# Side-chain swaps in a minibinder against a DUF985 protein

The target surface that this binder covers is built from strands, loops and short helical stretches, and it mixes aromatic and aliphatic side chains with many charged ones. It belongs to a DUF985 domain-containing protein from Gammaproteobacteria. The binder has 63 residues, arranged as an N-terminal loop and two helices. All structures and binding outcomes here are computed predictions, and none comes from an assay.

Target sequence: MNKQQLIEKLSLEPHIEGGYFARTYRSELKTGISSDAKPRCLLSSIFYMLTDDSPIGHLHKNKSDIIHYFHGGSPLSYFIIHPDGNLEMKVLGSDLDKGQQLQLIVRGGCWKATELETGEFGLISEAVSPGFEYEDMELAEQRTIKNQFPHLWGRISKYVR

Starting binder sequence: NEEDDPNYDGGVSVEEIREWFKKYYFANYGEESDPEELEKEFEKRFEKYVEKYRKRKEELAKQ

Structure prediction before any mutation:
């Protein structure tokens, strides 16, 4: 199956970060209610796909923890900046002998970018808990990242929009 | 207009962000509320989001 067939069969749409996505699930279960906060959906999930025409999931930060699951295609490189400024690099993919992971976690509060370095596509799912709300997400900006992580700028600038 | 958007920083315009966020917001909450009230609530929450973004830019300019 090629990227165009996957876009059509999974109803994928362009994502603001880059790549393509579709929401697959949003739990009807919610967190407890408080007088000061709206309850949050306990879990949401998406398909996400990088392609050779849109190979970068640009650097962004979320509040929720996200588990990423590899489905198929080419492996995806992950660049994760922890709150202390440490850069972690991992590969989501099926070649365990090369140290790729079938599943990985990006904790809330980390900045993350992804890249399809080779091949036509890389297809994953993301499970998000508490469920995704758009206010939770911050797209990286060049000035912000350069000021916060000057020691990493040369390595990560290509992933910033 | 990208040149005229004070929140634009060379990548994604505020209007592009608004349209994507609104689509996602209505997918999440469209069954829970009257559409007119939902639109008002979305605009209020989006205004808060944009204001946090402006404040963040201002704080970074001071560093």
């Amino acid at each position: 199956m090629n990227k165009q067939q996957l876009i059509e069969k999974l109803s994928l749409e362009p994502h603001i970060e880059g790549g393509y996505f579709a929401r697959t699930y949003r739990s009807e279960l919610k967190t407890g209610i408080s007088s000061d906060a709206k309850p949050r959906c306990l879990l949401s999930s998406i398909f996400y796909m990088l392609t050779d025409d849109s190979p970068i999931g640009h650097l962004h930060k979320n509040k929720s923890d996200i588990i990423h699951y590899f489905h198929g295609g080419s492996p995806l490189s992950y660049f994760i900046i922890h709150p202390d400024g440490n850069l972690e690099m991992k590969v989501l993919g099926s070649d365990l002998d090369k140290g790729q992971q079938l599943q990985l976690i990006v904790r809330g509060g980390c900045w993350k970018a992804t890249e399809l370095e080779t091949g036509e596509f890389g297809l994953i799912s993301e499970a998000v808990s508490p469920g995704f709300e758009y206010e939770d997400m911050e797209l990286a900006e060049q000035r912000t990242i350069k000021n916060q992580f000057p020691h990493l700028w040369g390595r990560i600038s290509k992933y910033v929009r | 207009n990208e040149e005229d958007d004070p929140n634009y920083d060379g990548g994604v315009s505020v209007e592009e962000i608004r349209e994507w966020f609104k689509k996602y917001y209505f997918a999440n909450y469209g069954e829970e509320s009257d559409p007119e009230e939902l639109e008002k609530e979305f605009e209020k929450r989006f205004e808060k989001y944009v204001e946090k973004y402006r404040k963040r830019k201002e704080e970074l300019a001071k560093q």

Each trial alters the running best, initially the starting binder, and is compared with it.

## Trial 1

Q: Binder Leu60 lies in helix 2, with unknown contacts because the starting design cannot be placed reliably on the target. What does Leu60Asp do?

A: Predicted binding is about the same, and the swap is dropped. The placement remains uncertain, so contacts cannot explain the result.

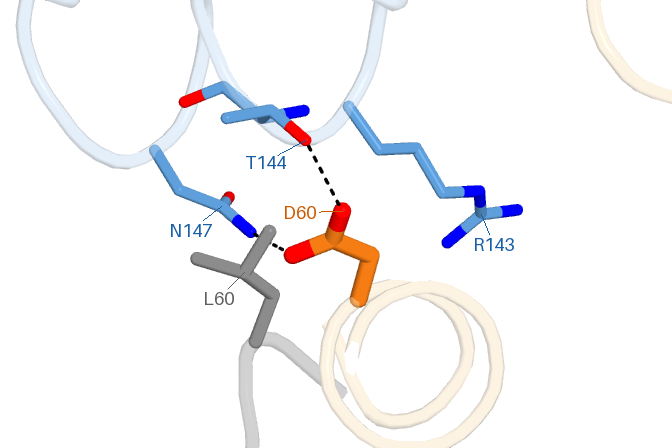
Leu60Asp, with the old side chain in gray, the new one in orange, and target Arg143, Thr144 and Asn147 in blue. These views use one predicted model apiece and draw its polar contacts as dashes; the discussion ignores those that don't recur across predictions.

## Trial 2

Q: Binder Phe21 in helix 1 and Phe46 in helix 2 also lack assignable partners. How do Phe21Met and Phe46Ile fare together?

A: The pair is disfavored by the calculation and set aside. Two rings become nonaromatic side chains, but there is still no dependable model of the complex, and neither swap can be blamed alone.

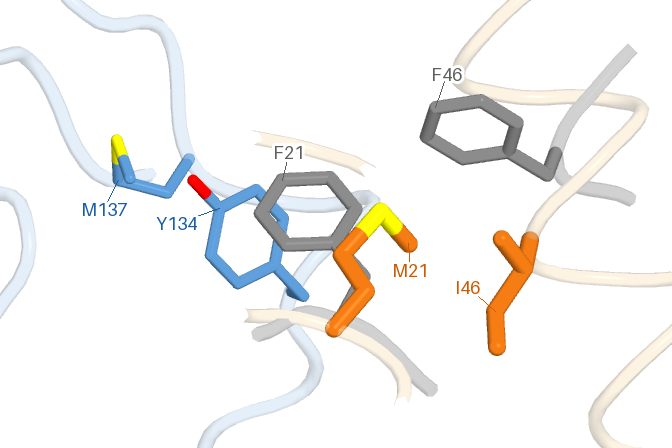
Phe21Met and Phe46Ile, with target Tyr134 and Met137.

## Trial 3

Q: Binder Tyr24 is another helix 1 aromatic whose contacts are unknown. What follows from Tyr24Gln?

A: The swap is predicted to boost binding and joins the running best. The binder now has a defined placement, with its Gln24 against target Phe132. A slimmer, flexible side chain may fit this spot more easily than a ring.

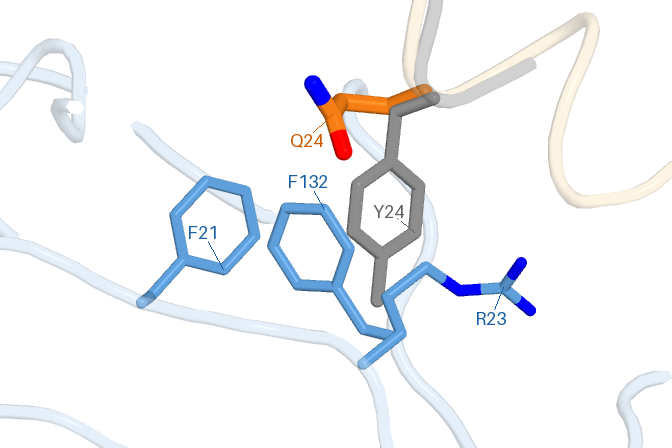
Tyr24Gln, with target Phe21, Arg23 and Phe132.

## Trial 4

Q: Binder Lys23 in helix 1 forms a salt bridge with target Glu13. What is the effect of Lys23Tyr?

A: The predicted effect is negative, so lysine stays. Tyrosine hydrogen-bonds to the same glutamate, but a neutral hydroxyl is probably a poor substitute for a positive charge. Among other shifts, binder Gln24 reaches target Phe21, and binder Arg56 loses its hydrogen bond to target Gln148.

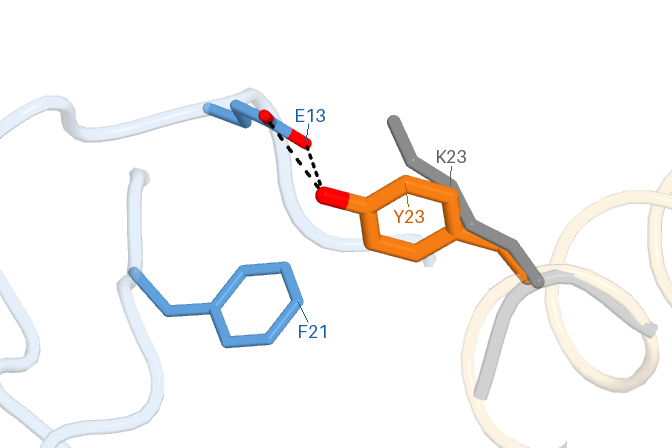
Lys23Tyr, with target Glu13 and Phe21.

## Trial 5

Q: Binder Glu32 in helix 1 makes no lasting contact with the target. How does Glu32Asp compare?

A: It comes out roughly level in the prediction and is not kept. The shorter acid likewise finds no steady partner, which may explain the tie, although binder Gln24 and Arg56 lose contact with target Phe132 and Gln148, respectively.

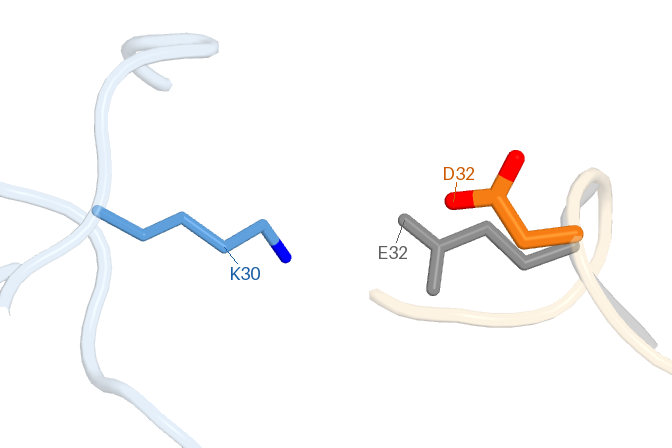
Glu32Asp, with target Lys30.

## Trial 6

Q: Binder Gln24 rests on target Phe132. Binder Arg56 in helix 2 packs and pairs its charge with target Glu138, hydrogen-bonds to Gln148 and lies near the like-charged Lys61. What do Gln24Phe and Arg56Lys do together?

A: They are predicted to diminish binding and are discarded. The binder's placement becomes uncertain again. A ring at position 24 is a plausible cause, given the earlier tyrosine, but losing the arginine could also contribute.

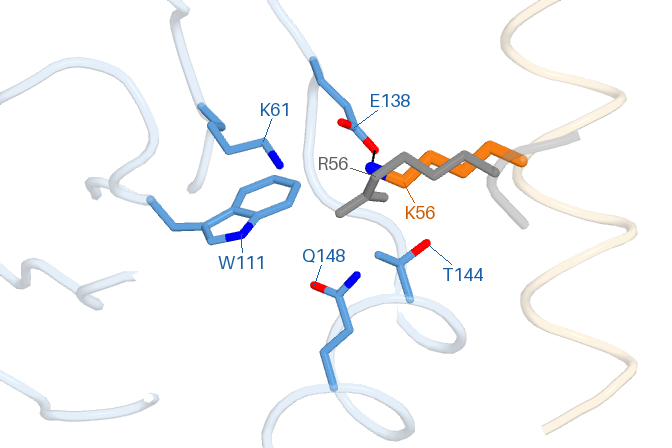
Arg56Lys, with target Lys61, Trp111, Glu138, Thr144 and Gln148.

## Trial 7

Q: Binder Phe21 lies against target Tyr134 and Met137. What happens with Phe21Ala?

A: This variant comes out ahead in the prediction and becomes the running best. Alanine touches only target Tyr134, which binder Trp20 and Tyr49 now also reach, and binder Glu41 gains a salt bridge to target Lys38. Although some packing is lost elsewhere, removing the ring may let both helices settle around the target tyrosine.

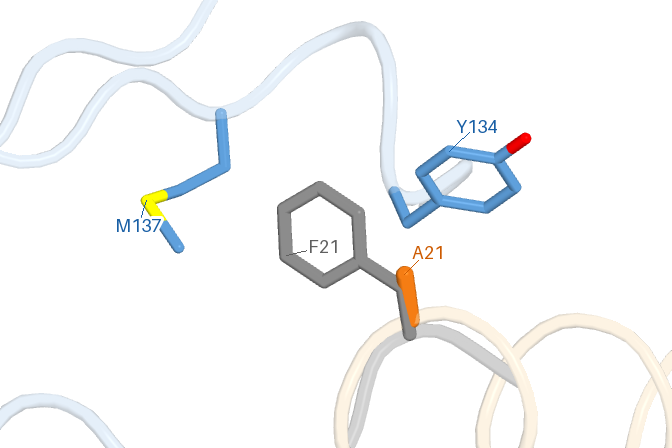
Phe21Ala, with target Tyr134 and Met137.

## Trial 8

Q: Binder Asn28 in helix 1 hydrogen-bonds to target Arg23, Arg26, Glu133 and the backbone of Phe132, and also leans on Arg26. How does Asn28Tyr fare?

A: It is inferior by the score, and asparagine stays. The ring lies against target Arg23, Arg26 and Phe132 but makes none of the old hydrogen bonds. A new one from binder Tyr29 to target Arg26 apparently cannot replace a compact amide that both donates and accepts.

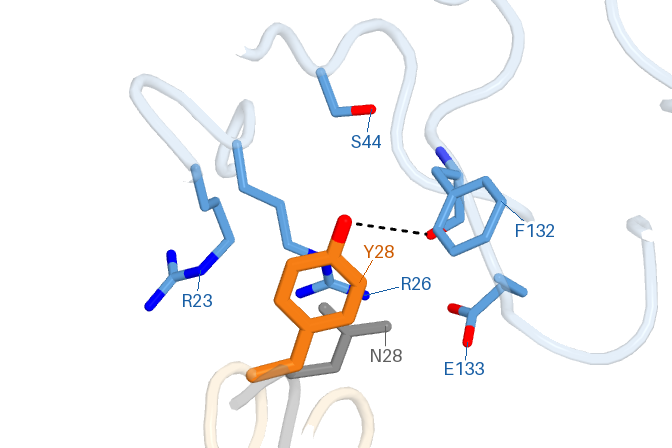
Asn28Tyr, with target Arg23, Arg26, Phe132 and Glu133.

## Trial 9

Q: With binder Asn28 in that same hydrogen-bond network, what does Asn28Arg do?

A: The calculation strongly disfavors it, and it is dropped. No reliable placement remains, so the new contacts are unknown. A long, positive side chain would plausibly crowd the site and repel target Arg23 and Arg26.

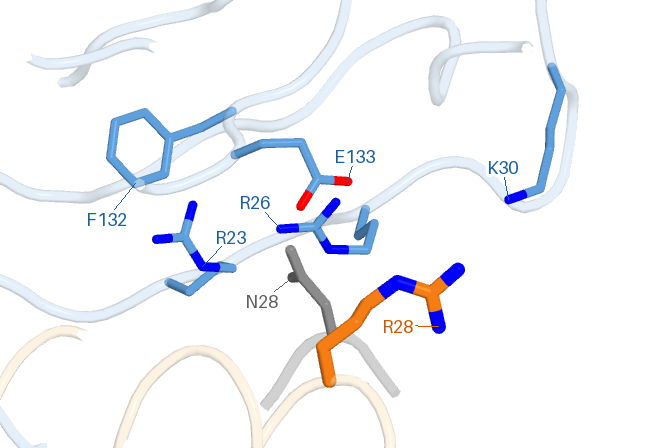
Asn28Arg, with target Arg23, Arg26, Phe132 and Glu133.

## Trial 10

Q: Binder Asp9 in the loop sits near the like-charged target Glu141, while binder Ile17 in helix 1 touches target Ile16. What comes of Asp9Ile with Ile17Leu?

A: The pair is predicted to boost binding greatly, and both swaps enter the running best. Leucine keeps the contact with target Ile16, and the new isoleucine just grazes target Glu141. Binder Glu3 now meets target Glu141 and hydrogen-bonds to the backbone of target Gln142 and Arg143, while binder Val12 and Trp20 lose some packing. Relief of charge repulsion may let the loop settle, but neither swap is tested alone.

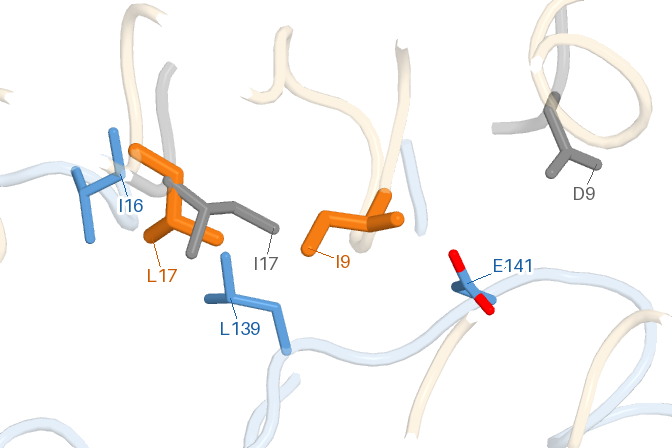
Asp9Ile and Ile17Leu, with target Ile16, Leu139 and Glu141.

## Trial 11

Q: The backbone of binder Gly10, in the loop, hydrogen-bonds to target Glu141. Binder Arg45 in helix 2 forms salt bridges with target Asp36 and Glu135. How do Gly10Gln and Arg45Val fare?

A: They come out behind in the prediction and are not kept. Glutamine retains the backbone bond, touches target Glu138 and Leu139, and bonds to the latter's backbone. Valine still touches target Glu135 but forms neither salt bridge, and binder Glu3 loses contacts with target Glu141 and Gln142. Either loss could outweigh the gains.

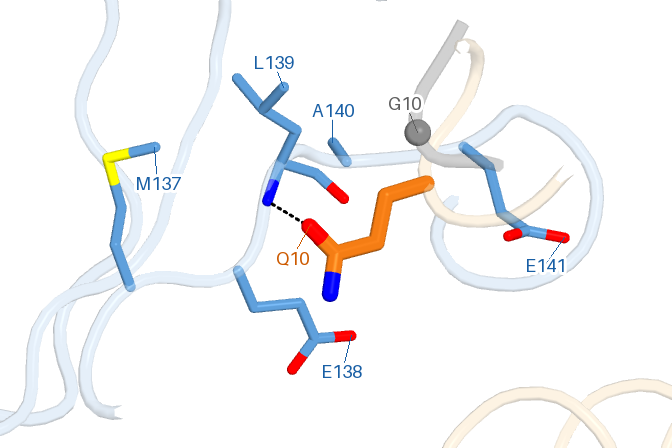
Gly10Gln, with target Glu138, Leu139 and Glu141.

## Trial 12

Q: Starting again from binder Gly10 and its backbone bond to target Glu141, what does Gly10Arg do alone?

A: The predicted effect is strongly negative, so glycine stays. Arginine lies against target Leu139, Glu141 and Arg161, but the backbone bond disappears, and binder Glu3 again loses contacts. As with glutamine, adding a side chain may disturb a loop shape that glycine permits.

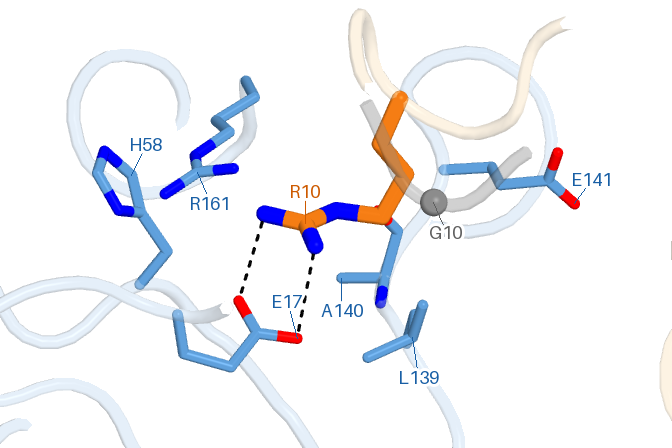
Gly10Arg, with target Leu139, Glu141 and Arg161.

## Trial 13

Q: In the loop, binder Ile9 brushes target Glu141, and binder Gly11 skims target Ala140 and Arg161. What follows from Ile9Val with Gly11Pro?

A: The variant is far inferior by the score and is discarded. Valine has no stable partner, proline presses on target Leu139 and Arg161, and binder Glu3 loses contacts with target Glu141 and Gln142. Proline's rigid backbone may redirect the loop, though the two swaps cannot be separated.

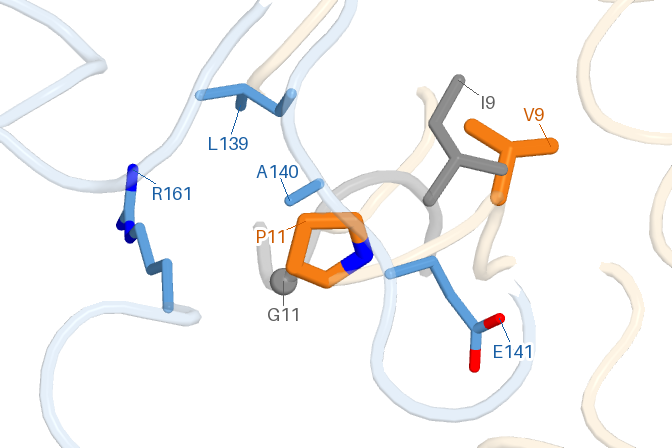
Ile9Val and Gly11Pro, with target Leu139, Ala140, Glu141 and Arg161.

## Trial 14

Q: Binder Ala27 in helix 1 hydrogen-bonds through its backbone to target Arg23. What is the effect of Ala27Glu?

A: Predicted binding hardly changes, and alanine stays. Glutamate makes only glancing contact with target Arg23, so the opposite charges apparently never form a useful pair.

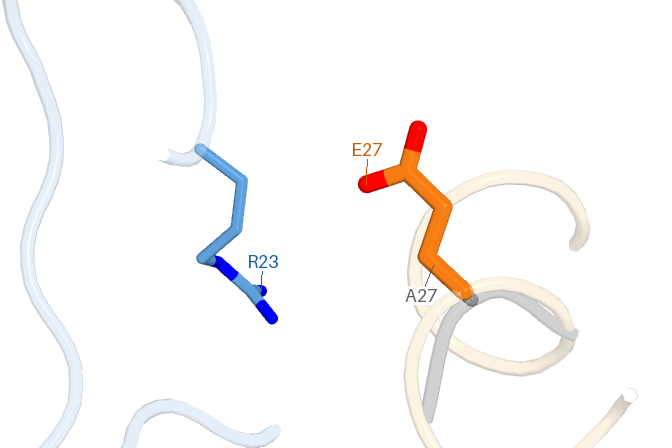
Ala27Glu, with target Arg23.

## Trial 15

Q: Binder Val12 in the loop rests against target Ile16. How does Val12Ile compare?

A: The calculation has no clear preference, so valine remains. Isoleucine keeps that contact and reaches target Arg161. Binder Leu17 gains contact with target Leu139, while binder Leu60 parts from target Asn147, and these changes may offset one another.

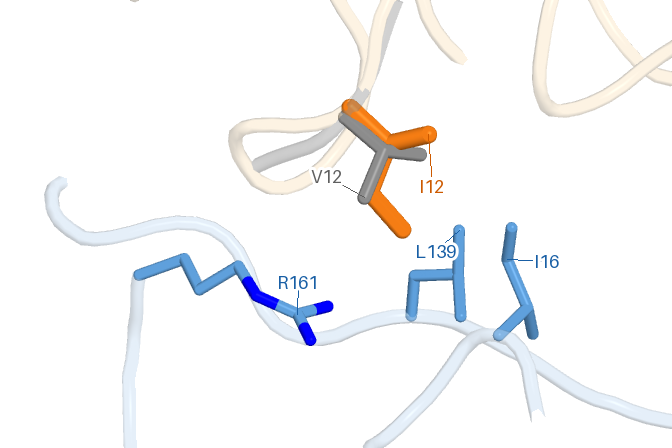
Val12Ile, with target Ile16, Leu139 and Arg161.

## Trial 16

Q: Binder Glu3 in the loop lies along target Glu141, Gln142 and Arg143, bonding to the backbone of the last two and forming a salt bridge with the arginine. What does Glu3His do?

A: The predicted effect is about neutral, and the swap is not kept. Histidine touches and hydrogen-bonds to target Gln142, while the backbone of binder Gly10 gains a bond to target Arg161. These bonds, with less repulsion from target Glu141, may compensate for the lost interactions.

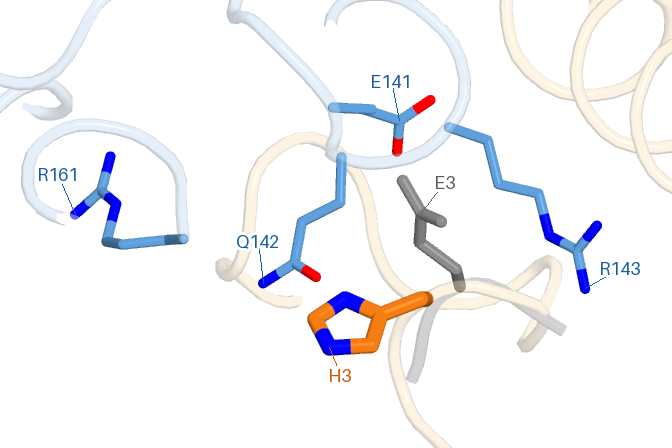
Glu3His, with target Glu141, Gln142, Arg143 and Arg161.

## Trial 17

Q: Binder Tyr29 in helix 1 contacts target Lys38 and Glu133, hydrogen-bonding to the latter. What happens with Tyr29Trp?

A: The two are about even by the score, and tyrosine stays. Tryptophan preserves these interactions and also touches target Lys30. Either ring, with its hydrogen-bond donor, seems able to fill the role.

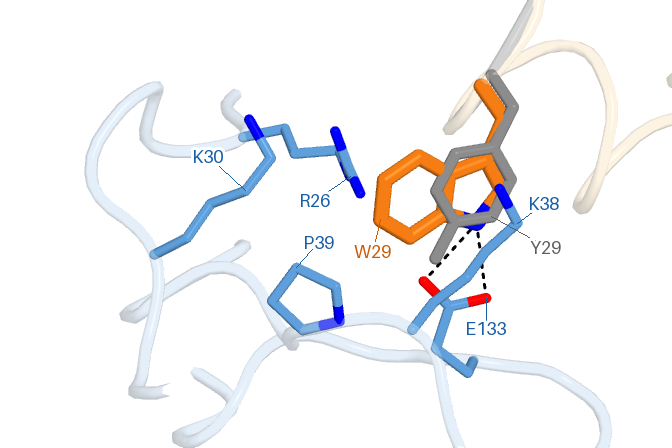
Tyr29Trp, with target Lys30, Lys38 and Glu133.

## The overall best

The design from trial 10 is the overall best. It carries Asp9Ile, Ile17Leu, Phe21Ala and Tyr24Gln, comes out far ahead of the start in the prediction, and has a confidently modelled interface.

Final binder sequence: NEEDDPNYIGGVSVEELREWAKKQYFANYGEESDPEELEKEFEKRFEKYVEKYRKRKEELAKQ

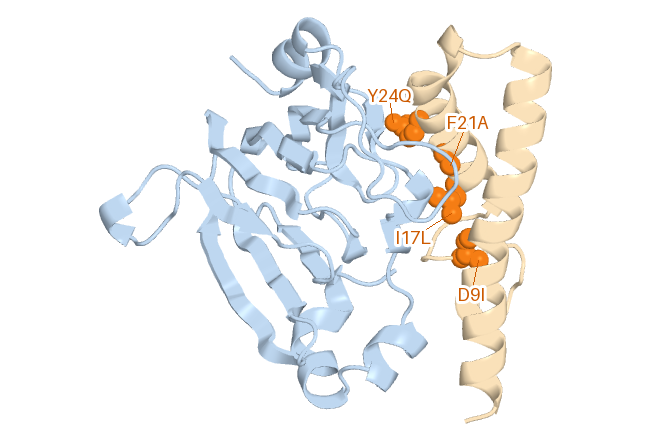
The final complex, with the target in pale blue, the binder in pale orange and the side chains that differ from the start as orange spheres.

## What this target wants from a binder

On binder helix 1, the predictions favor a small side chain at 21 against target Tyr134, glutamine over a ring at 24, lysine at 23 for target Glu13, and asparagine at 28 for the polar network around target Arg23, Arg26 and Glu133. Binder Trp20, never varied, covers target His15, Ile16, Phe132 and Met137, and binder position 29 accepts tyrosine or tryptophan.

On helix 2, the model places binder Phe42 and Tyr49 against target Tyr134. Binder Arg45 pairs with target Asp36 and Glu135, and binder Arg56 with target Glu138. Keeping both arginines appears favorable, although each is changed only alongside another swap.

In the binder loop, the predictions favor glycines at 10 and probably 11, and isoleucine over aspartate at 9 when paired with leucine at 17 in helix 1. They argue against bulk at binder positions 10, 21, 24 and 28, and against trading salt bridges or hydrogen bonds for extra packing.